The target was the response regulator PleD from Pseudomonadota, possibly a single domain of it. Its binding site combined a helix face, partly hydrophobic and flanked by basic residues, with the neighbouring loops.

Target sequence: MTIPKKILITDDDPINRKLVESLLKPNGYDIRSVESGQAALDAVDFDPPDLILLDLMMPGMDGFEVVRRLKADAATGRIPIVMLTALDDDGSRARLTSAGISVILTKPLDRWALQGCINQLLGGCHGIE

Starting minibinder, 78 residues: SAGRRRYLQARAASLAKILAVKSKEKLKEGTAKAKEQTIKLAHFSQLIEVLLEEGDASDETEGDVDRLESEMDFFFNN

The two are predicted to dock like this:
């Protein structure tokens, strides 16, 4: 038996937070969710997750700023980040790639794409879960 | 309990019917916002589906149904 991987969900929309929690529930992750970019930074400092699901467009501190702050600190810069966005133009994708984002998923969310990318990033080469 | 689970599933099924009816009217209203609205409607639909397939009798599930109902009401009336 292994300790479940911790996933931090950051999204200002309560429906989006619950949907992601529900879609990932069968995978047995330790899921925490927050509703703002600042809350995400605070949560990472308090209890670093193994992966962050991060909404790009949030009021106040958006996902670009959260990424910038996490990547500026070596202690947090290694945490894989999956960006969730309604935007999928070349400019936005280039900016996210330059910022060191691990994966970009477009909305509306696809359950299998979400589950698959998280499994790949958290490493599926361990033993029995 | 089994009765509570059936009650919560019936509420989720009612939300699915409301979504189907009202989404047609919502999408007619604004072409400029169509992508954002389509995403929101898809996420409502996906959460309803999860509640119908995997919902239990817990207080958490009832809270989820309550929140979804409130968010849909806000979305369709504003």
């Amino acid at each position: 038996m292994t300790i479940p991987k911790k996933i931090l969900i950051t999204d200002d929309d309560p429906i989006n937070r619950k949907l992601v929690e529900s879609l990932l529930k069968p995978n047995g992750y330790d899921i925490r969710s927050v509703e703002s970019g600042q809350a995400a930074l605070d949560a990472v400092d308090f209890d670093p997750p193994d992966l962050i699901l991060l909404d790009l467009m949030m009021p106040g501190m958006d996902g670009f700023e959260v990424v910038r702050r996490l990547k500026a600190d070596a202690a947090t810069g290694r945490i894989p980040i999956v960006m969730l966005t309604a935007l999928d133009d070349d400019g936005s994708r280039a900016r996210l790639t330059s910022a060191g984002i691990s994966v970009i998923l477009t909305k509306p969310l696809d359950r299998w794409a979400l589950q698959g990318c998280i499994n790949q990033l958290l490493g599926g080469c361990h033993g029995i879960e | 309990s089994a009765g509570r689970r059936r009650y919560l599933q019936a509420r989720a099924a009612s939300l699915a019917k409301i979504l189907a009816v009202k989404s047609k009217e919502k999408l007619k209203e604004g072409t400029a916002k169509a992508k954002e609205q389509t995403i929101k409607l898809a996420h409502f639909s996906q959460l309803i589906e999860v509640l119908l397939e995997e919902g239990d009798a817990s207080d958490e599930t009832e809270g989820d149904v309550d929140r979804l109902e409130s968010e849909m009401d806000f979305f369709f009336n504003n």

The binder's second helix lay across the target's Ile15, Asn16, Leu19 and Ser22 and reached the loops carrying Ala86 and Lys107 to Leu109. Its third helix ran beside the target's Pro14, Ile15 and Lys18. All structures and binding effects here were computed, not measured. Each mutant was made from, and compared with, the best binder so far, called the working design.

## Mutant 1: Ala42Leu/Val50Ala

In the binder's second helix, Ala42 rested on the target's Pro108 and Val50 on its Ser22. With leucine and alanine in their places, the predicted hold on the target was far looser. No reliable bound arrangement emerged, so crowding at position 42 and lost packing at position 50 remained only possibilities. Neither change was kept.

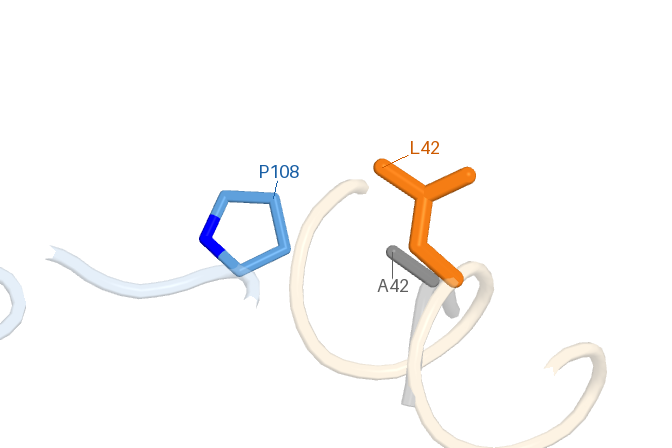
Ala42Leu beside the target's Pro108, with the old side chain in gray, the new one in orange and the target in blue. Throughout, dashed lines are the polar contacts of just the one model drawn; the discussion ignores those that don't recur across predictions.

## Mutant 2: Ile39Arg/Val50Met

The binder's Ile39 nestled against the target's Ala86, Lys107 and Pro108, while Val50 met its Ser22. Computed binding was judged far worse, and the pair was dropped. The mutant could not be placed on the target with confidence. Arginine may have been a poor match for a mostly nonpolar patch beside a lysine, but its effect could not be separated from the methionine's.

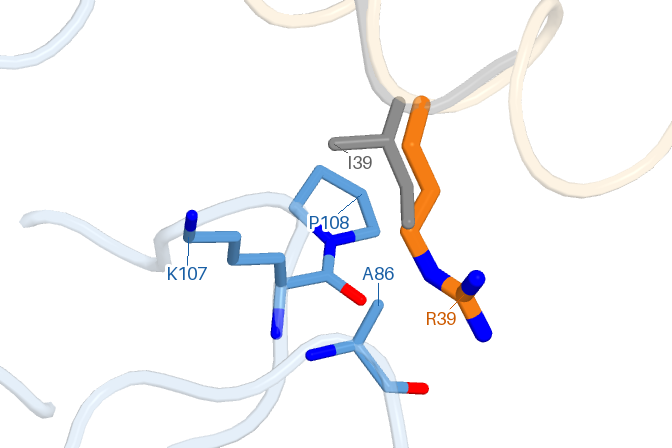
Ile39Arg, laid onto the earlier design's pose, with the target's Ala86, Lys107 and Pro108.

## Mutant 3: Asp64Phe

Asp64, on the binder's third helix, formed a salt bridge with the target's Lys18. Under this change, the modelled interface became far weaker, so the starting design stayed. The phenylalanine lay against the target's Ile15 and Lys18, but the salt bridge was gone. The binder's Glu54 also lost its bridge to target Arg111, and its His43 stopped packing against target Leu109. These losses apparently outweighed the new nonpolar contact.

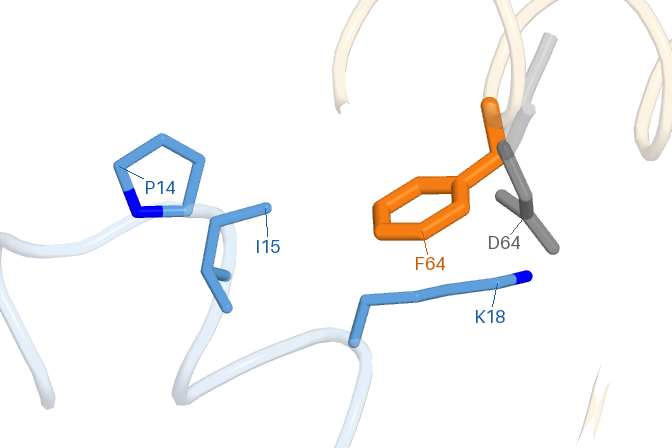
Asp64Phe with the target's Pro14, Ile15 and Lys18.

## Mutant 4: His43Ile/Arg67Tyr/Glu71Val

The binder's His43 sat among the target's Leu19, Lys107, Pro108 and Leu109, hydrogen bonding to its Asn16 and Leu109 backbone. Binder Arg67 touched target Pro14, as did Glu71, which also met target Ile15. Predicted binding worsened sharply, and the changes were discarded. Isoleucine made neither hydrogen bond, the tyrosine and valine both met target Ile15, and polar links elsewhere disappeared. A branched nonpolar residue probably fitted position 43 poorly, though it was not tested alone.

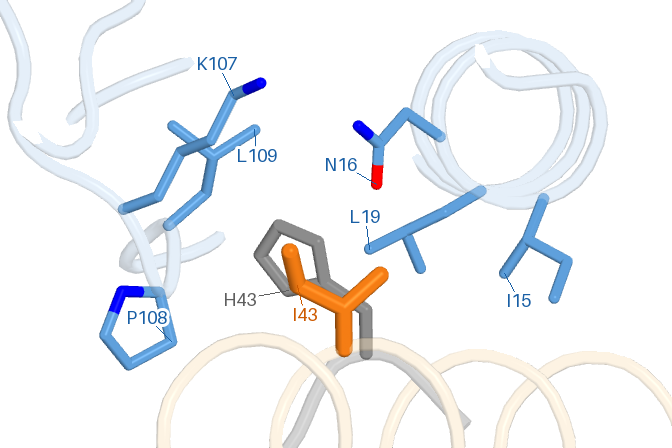
His43Ile among the target's Asn16, Leu19 and Lys107 to Leu109.

## Mutant 5: His43Met/Arg67Trp

The binder's His43 linked the target's helix and loop, while its Arg67 lay on target Pro14, near the like-charged Arg17. The mutant was predicted to bind about as well as the working design and was not adopted. Methionine touched the target's Asn16 and Leu19 without hydrogen bonds, and tryptophan covered its Pro14, Ile15 and Lys18. Either flexible methionine was an adequate substitute, or the tryptophan's packing offset a loss.

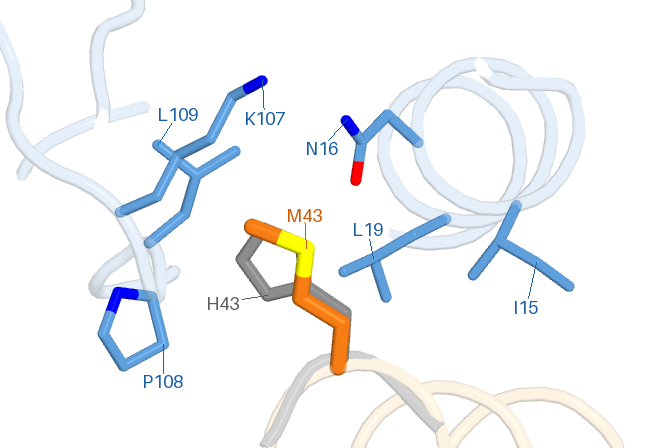
His43Met with the target's Asn16, Leu19 and Lys107 to Leu109.

## Mutant 6: Lys35Thr/His43Tyr/Glu54Arg

On either side of His43, the binder's Lys35 hydrogen bonded to the backbone of target Ala86, and its Glu54 paired with target Arg111. In the model, these changes seemed to hurt badly, and none was kept. Threonine made no steady contact, tyrosine lacked the histidine's hydrogen bonds, and arginine only grazed target Ser22. New salt bridges elsewhere apparently did not make up for the polar links lost along the helix.

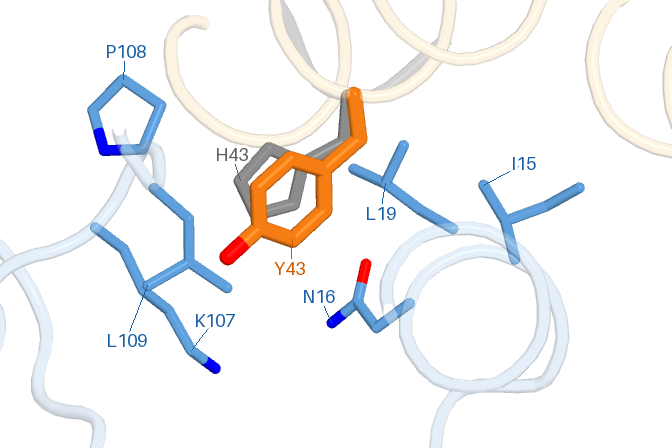
His43Tyr among the target's Asn16, Leu19 and Lys107 to Leu109.

## Mutant 7: Lys40Asn/His43Tyr

The binder's Lys40 formed a salt bridge with target Asp13, a turn from where His43 bonded to target Asn16 and Leu109. Against the working design, the computed hold was much looser, and the pair was dropped. No dependable pose was available to explain why. Tyrosine at position 43 was shared with the previous mutant, which made its bulk a suspect without isolating it.

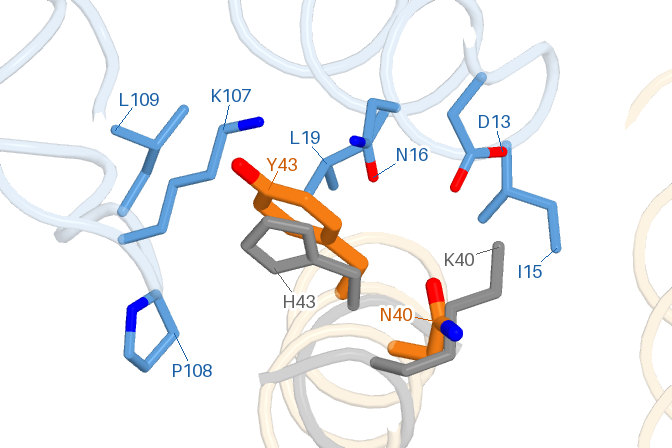
His43Tyr and Lys40Asn with the target's Asp13, Asn16, Leu19 and Lys107 to Leu109.

## Mutant 8: Gln46Leu/Glu54Gln/Arg67Gln

The binder's Gln46 touched target Leu19 and hydrogen bonded to the target's Leu109 backbone. Binder Glu54 paired with target Arg111, and binder Arg67 lay on target Pro14, near Arg17. Predicted binding was judged better, and this became the working design.

Leucine reached the target's Leu19 and Leu23, the new Gln54 bonded to the backbone of target Ser22, and the new Gln67 only skimmed the surface. The binder's Val50 also reached target Leu23, while its Glu53 took over the bridge to Arg111. Wider hydrophobic coverage and less charge repulsion may both have contributed.

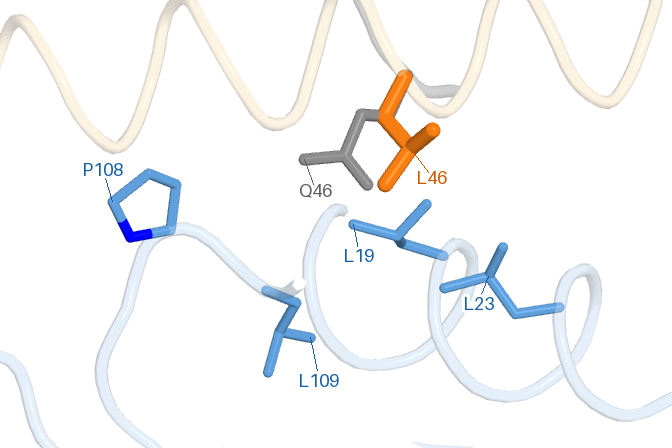
Gln46Leu with the target's Leu19, Leu23, Pro108 and Leu109.

## Mutant 9: Lys40Met

The binder's Lys40 still paired with the target's Asp13. With methionine there, the modelled interface became neither clearly stronger nor weaker, and lysine stayed. Methionine leaned on target Ile15 instead, suggesting that the salt bridge was either worth little or replaceable by nonpolar contact.

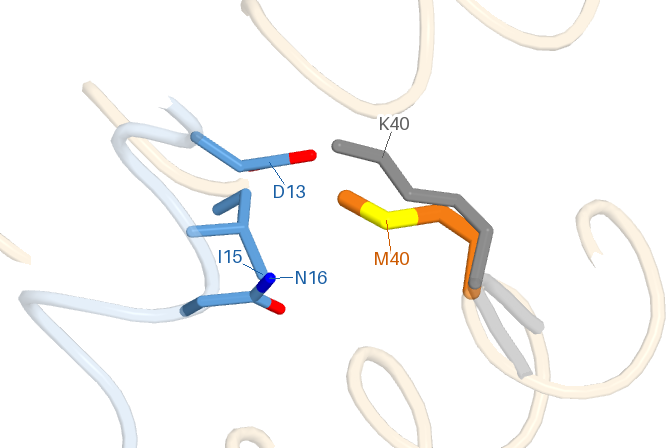
Lys40Met beside the target's Asp13, Ile15 and Asn16.

## Mutant 10: Asp64Phe

In the working design, the binder's Asp64 retained its salt bridge to target Lys18. Predicted binding improved with phenylalanine, and the change was carried forward. The ring again lay on the target's Ile15 and Lys18. Binder Glu49 gained a bridge to target Arg111, although the bridge to target Asp13 and binder Leu46's contact with target Leu23 lapsed.

The same change had fared far worse in mutant 3, so its background mattered. Perhaps replacing the binder's Arg67, a turn away, had made room for the ring, or the interface no longer relied on a salt bridge from position 54.

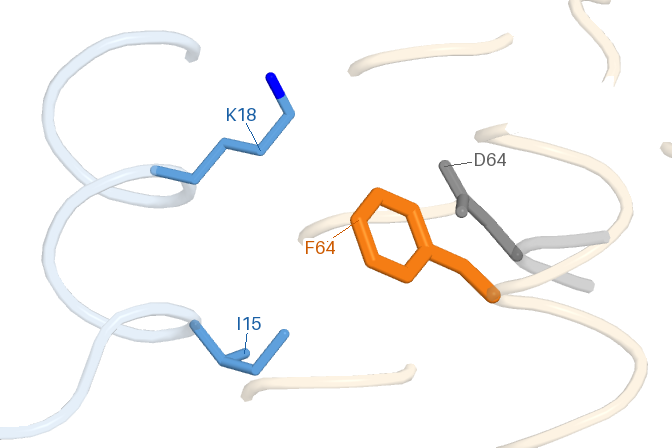
Asp64Phe with the target's Ile15 and Lys18, the old binder laid onto the new pose.

## Mutant 11: Gln54Tyr

The binder's Gln54 hydrogen bonded to the backbone of target Ser22. Versus the working design, the tyrosine mutant was predicted to be much the weaker binder and was set aside. The ring rested on target Pro26 without that bond, and binder Val50 lost target Leu23. Since contacts gained elsewhere did not compensate, a slimmer hydrogen-bonding side chain probably suited this edge better.

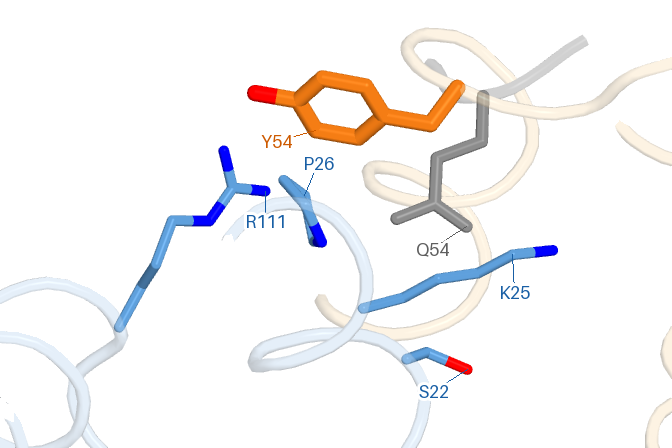
Gln54Tyr with the target's Ser22, Lys25, Pro26 and Arg111.

## Mutant 12: Leu47Tyr/Gln54Trp

The binder's Leu47 sat among the target's Ile15, Lys18 and Leu19, while Gln54 held the target's Ser22 backbone. The aromatic pair seemed to hurt computed binding greatly and was rejected. Tyrosine kept the leucine's neighbours, and tryptophan lay on the target's Ser22 and Lys25 without the hydrogen bond. Binder Val50 again lost target Leu23, so a ring at position 54 may have been enough to explain the drop.

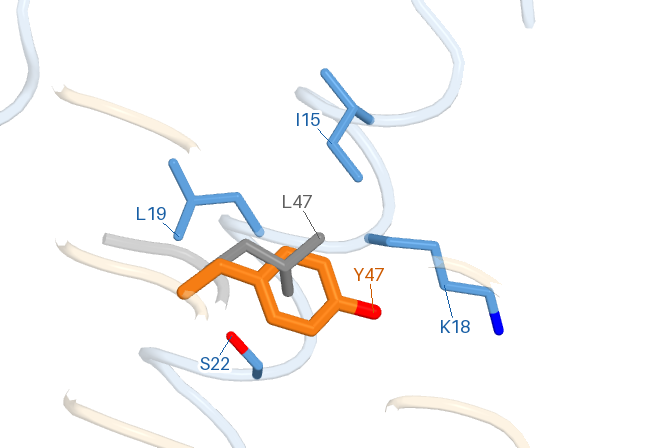
Leu47Tyr among the target's Ile15, Lys18, Leu19 and Ser22.

## Mutant 13: His43Phe

Here the binder's His43, bonded to the target's Asn16 and Leu109 backbone, was changed alone. The predicted hold was far looser, and histidine stayed. Phenylalanine touched the same target residues but made neither hydrogen bond. A rigid ring that left those polar groups without a partner was the likely cost, one that the flexible methionine of mutant 5 may have partly escaped.

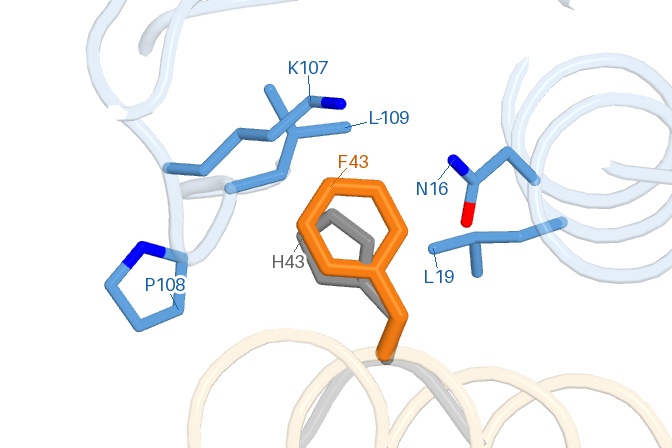
His43Phe with the target's Asn16, Leu19 and Lys107 to Leu109.

## Mutant 14: Leu46Ser/Leu47Tyr/Leu51Gln

These binder leucines covered the target helix, position 46 on its Leu19, 47 on Ile15, Lys18 and Leu19, and 51 on Lys18. Modelled binding was judged far worse, so all were retained. Serine still met target Leu19 and glutamine bonded to target Ser22, but tyrosine lost target Ile15, and binder Glu49 lost its salt bridge. The more polar set probably matched this hydrophobic face poorly.

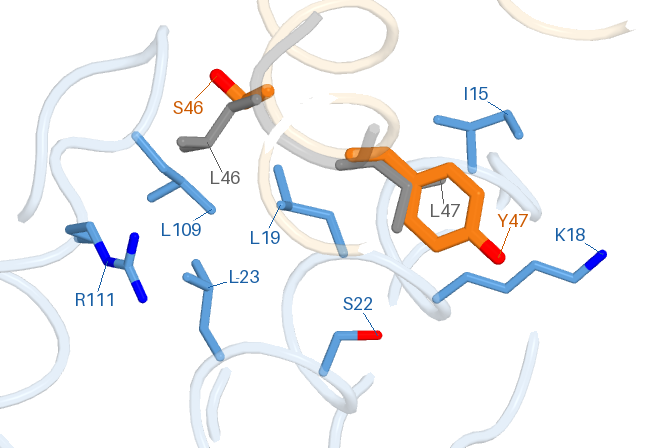
Leu47Tyr and Leu46Ser with the target's Ile15, Lys18, Leu19, Ser22 and Leu23.

## Mutant 15: Ala42Trp/His43Gln/Glu53Tyr

The binder's Ala42 now only brushed target Pro108, His43 made its usual hydrogen bonds, and Glu53 paired with target Arg111. Under these changes, the predicted interface stayed about as strong, and the working design stood. Glutamine reproduced the bonds to the target's Asn16 and Leu109, which probably helped it stand in for histidine. Tryptophan settled on target Pro108, perhaps offsetting the lost salt bridges to Arg111, while tyrosine found no steady partner.

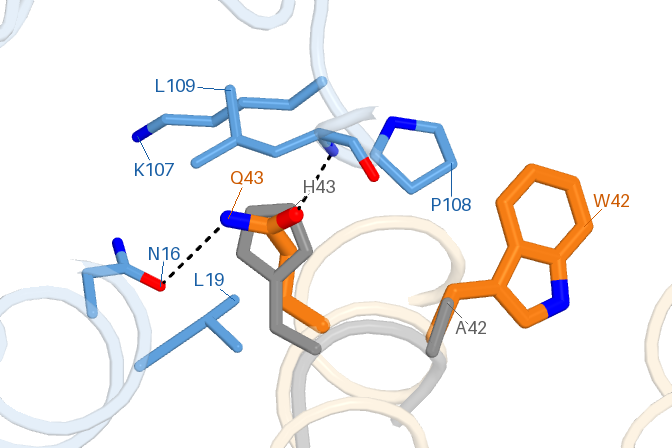
His43Gln and Ala42Trp with the target's Asn16, Leu19 and Lys107 to Leu109.

## Mutant 16: Lys35Ala/Gln54Glu

The binder's Lys35 and Gln54 bonded to the target backbone at opposite ends of the site, at Ala86 and Ser22 respectively. Computed binding worsened, and the pair was dropped. Alanine had no lasting contact, and glutamate only skimmed the target's Ser22 and Lys25. Neither side chain would normally donate a hydrogen bond, a plausible cause, though the share of each was unknown.

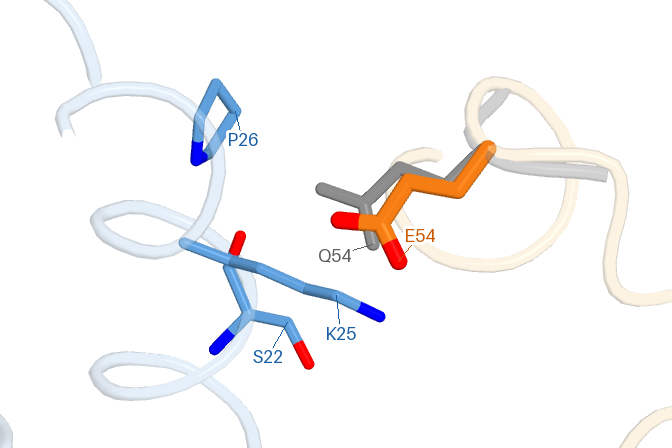
Gln54Glu beside the target's Ser22, Lys25 and Pro26.

## Mutant 17: His43Asn/Phe44Asn

The binder's His43 spanned the target's Asn16 and Leu109, and its neighbour Phe44 lay on target Ile15. This mutant was expected to be the weaker binder and was not kept. Asparagine at 43 preserved the hydrogen bonds but no longer packed against the target's Lys107 or Leu109, while asparagine at 44 scarcely reached Ile15. Thinner packing at either position could have accounted for the decline.

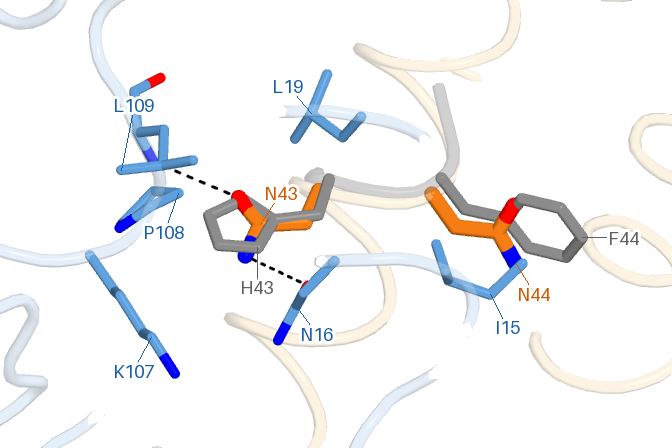
His43Asn and Phe44Asn with the target's Ile15, Asn16, Leu19 and Lys107 to Leu109.

## Mutant 18: Lys35Phe

The binder's Lys35 hydrogen bonded to the backbone of target Ala86. The change seemed to do little to predicted binding, and lysine stayed. Phenylalanine rested against the same alanine, and binder Glu49 lost its bridge to target Arg111. Packing could apparently replace the hydrogen bond at this end of the site.

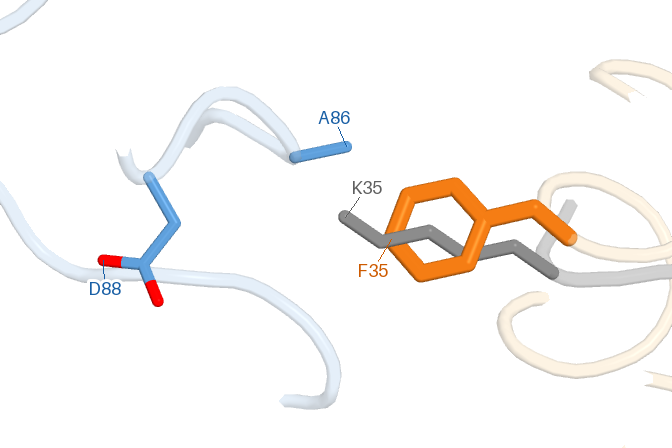
Lys35Phe with the target's Ala86 and Asp88.

## Mutant 19: Phe44Leu/Glu69Gln

The binder's Phe44 touched target Ile15, whereas Glu69, on its third helix, had no steady target contact. The modelled hold was firmer, and both changes were carried forward. Leucine still met target Ile15, and glutamine likewise found no partner, so the contacts did not explain the gain. A better fit of the smaller side chain or the removal of a negative charge might have contributed.

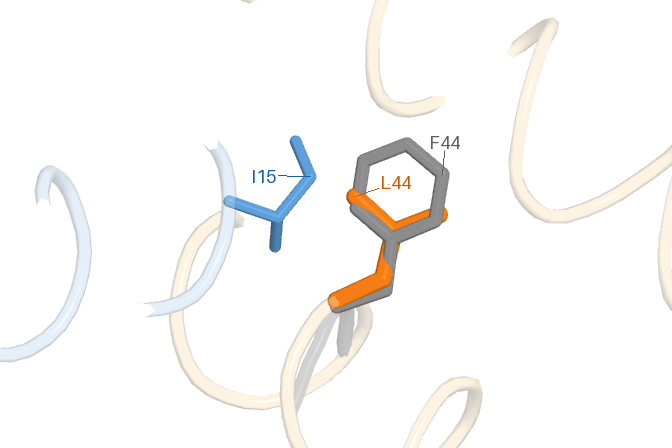
Phe44Leu beside the target's Ile15.

## The final design

The best design overall was mutant 19, carrying Phe44Leu/Gln46Leu/Glu54Gln/Asp64Phe/Arg67Gln/Glu69Gln. It was predicted to bind far better than the starting design, with a confidently modelled interface.

Final sequence: SAGRRRYLQARAASLAKILAVKSKEKLKEGTAKAKEQTIKLAHLSLLIEVLLEQGDASDETEGFVDQLQSEMDFFFNN

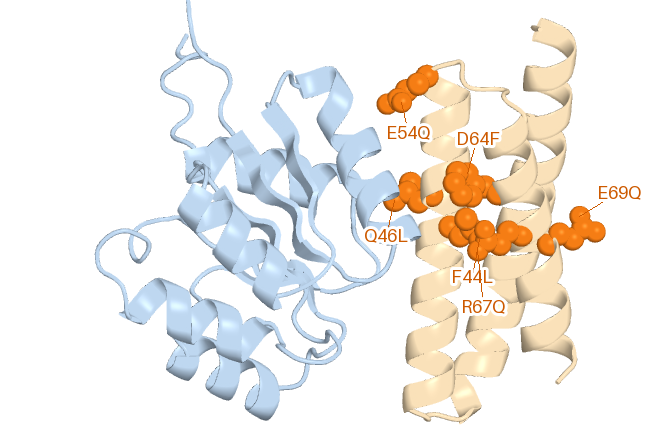
The final complex, with the target in pale blue, the binder in pale orange and the side chains that differ from the start as orange spheres.

## What the predictions favored

At the centre, the predictions favored histidine at binder position 43, where it combined close packing with hydrogen bonds to the target's Asn16 and Leu109 backbone. Glutamine and methionine were tolerated alongside other changes. Phenylalanine was very costly alone, and every combination containing tyrosine, isoleucine or asparagine there lost ground.

Around it, they favored mainly aliphatic binder residues: Ile39 against the target's loops, and Leu44, Leu46, Leu47 and Val50 over the target's Ile15, Leu19 and Leu23. Binder Phe64 extended this cover over target Ile15 and Lys18, but helped only once Gln46Leu/Glu54Gln/Arg67Gln was present. At the edges, the preferred design used Gln54 to bond to the target's Ser22 backbone, and Glu49 and Glu53 to pair with target Arg111, although those bridges did not appear indispensable. Binder positions 35 and 40 accepted phenylalanine and methionine respectively in place of lysine.

The predictions argued against aromatic rings at binder position 54. On the weaker evidence of combined changes, they also discouraged arginine at 39, tyrosine at 47, and small polar residues at 44 and 46, where the target's helix was better matched by leucine.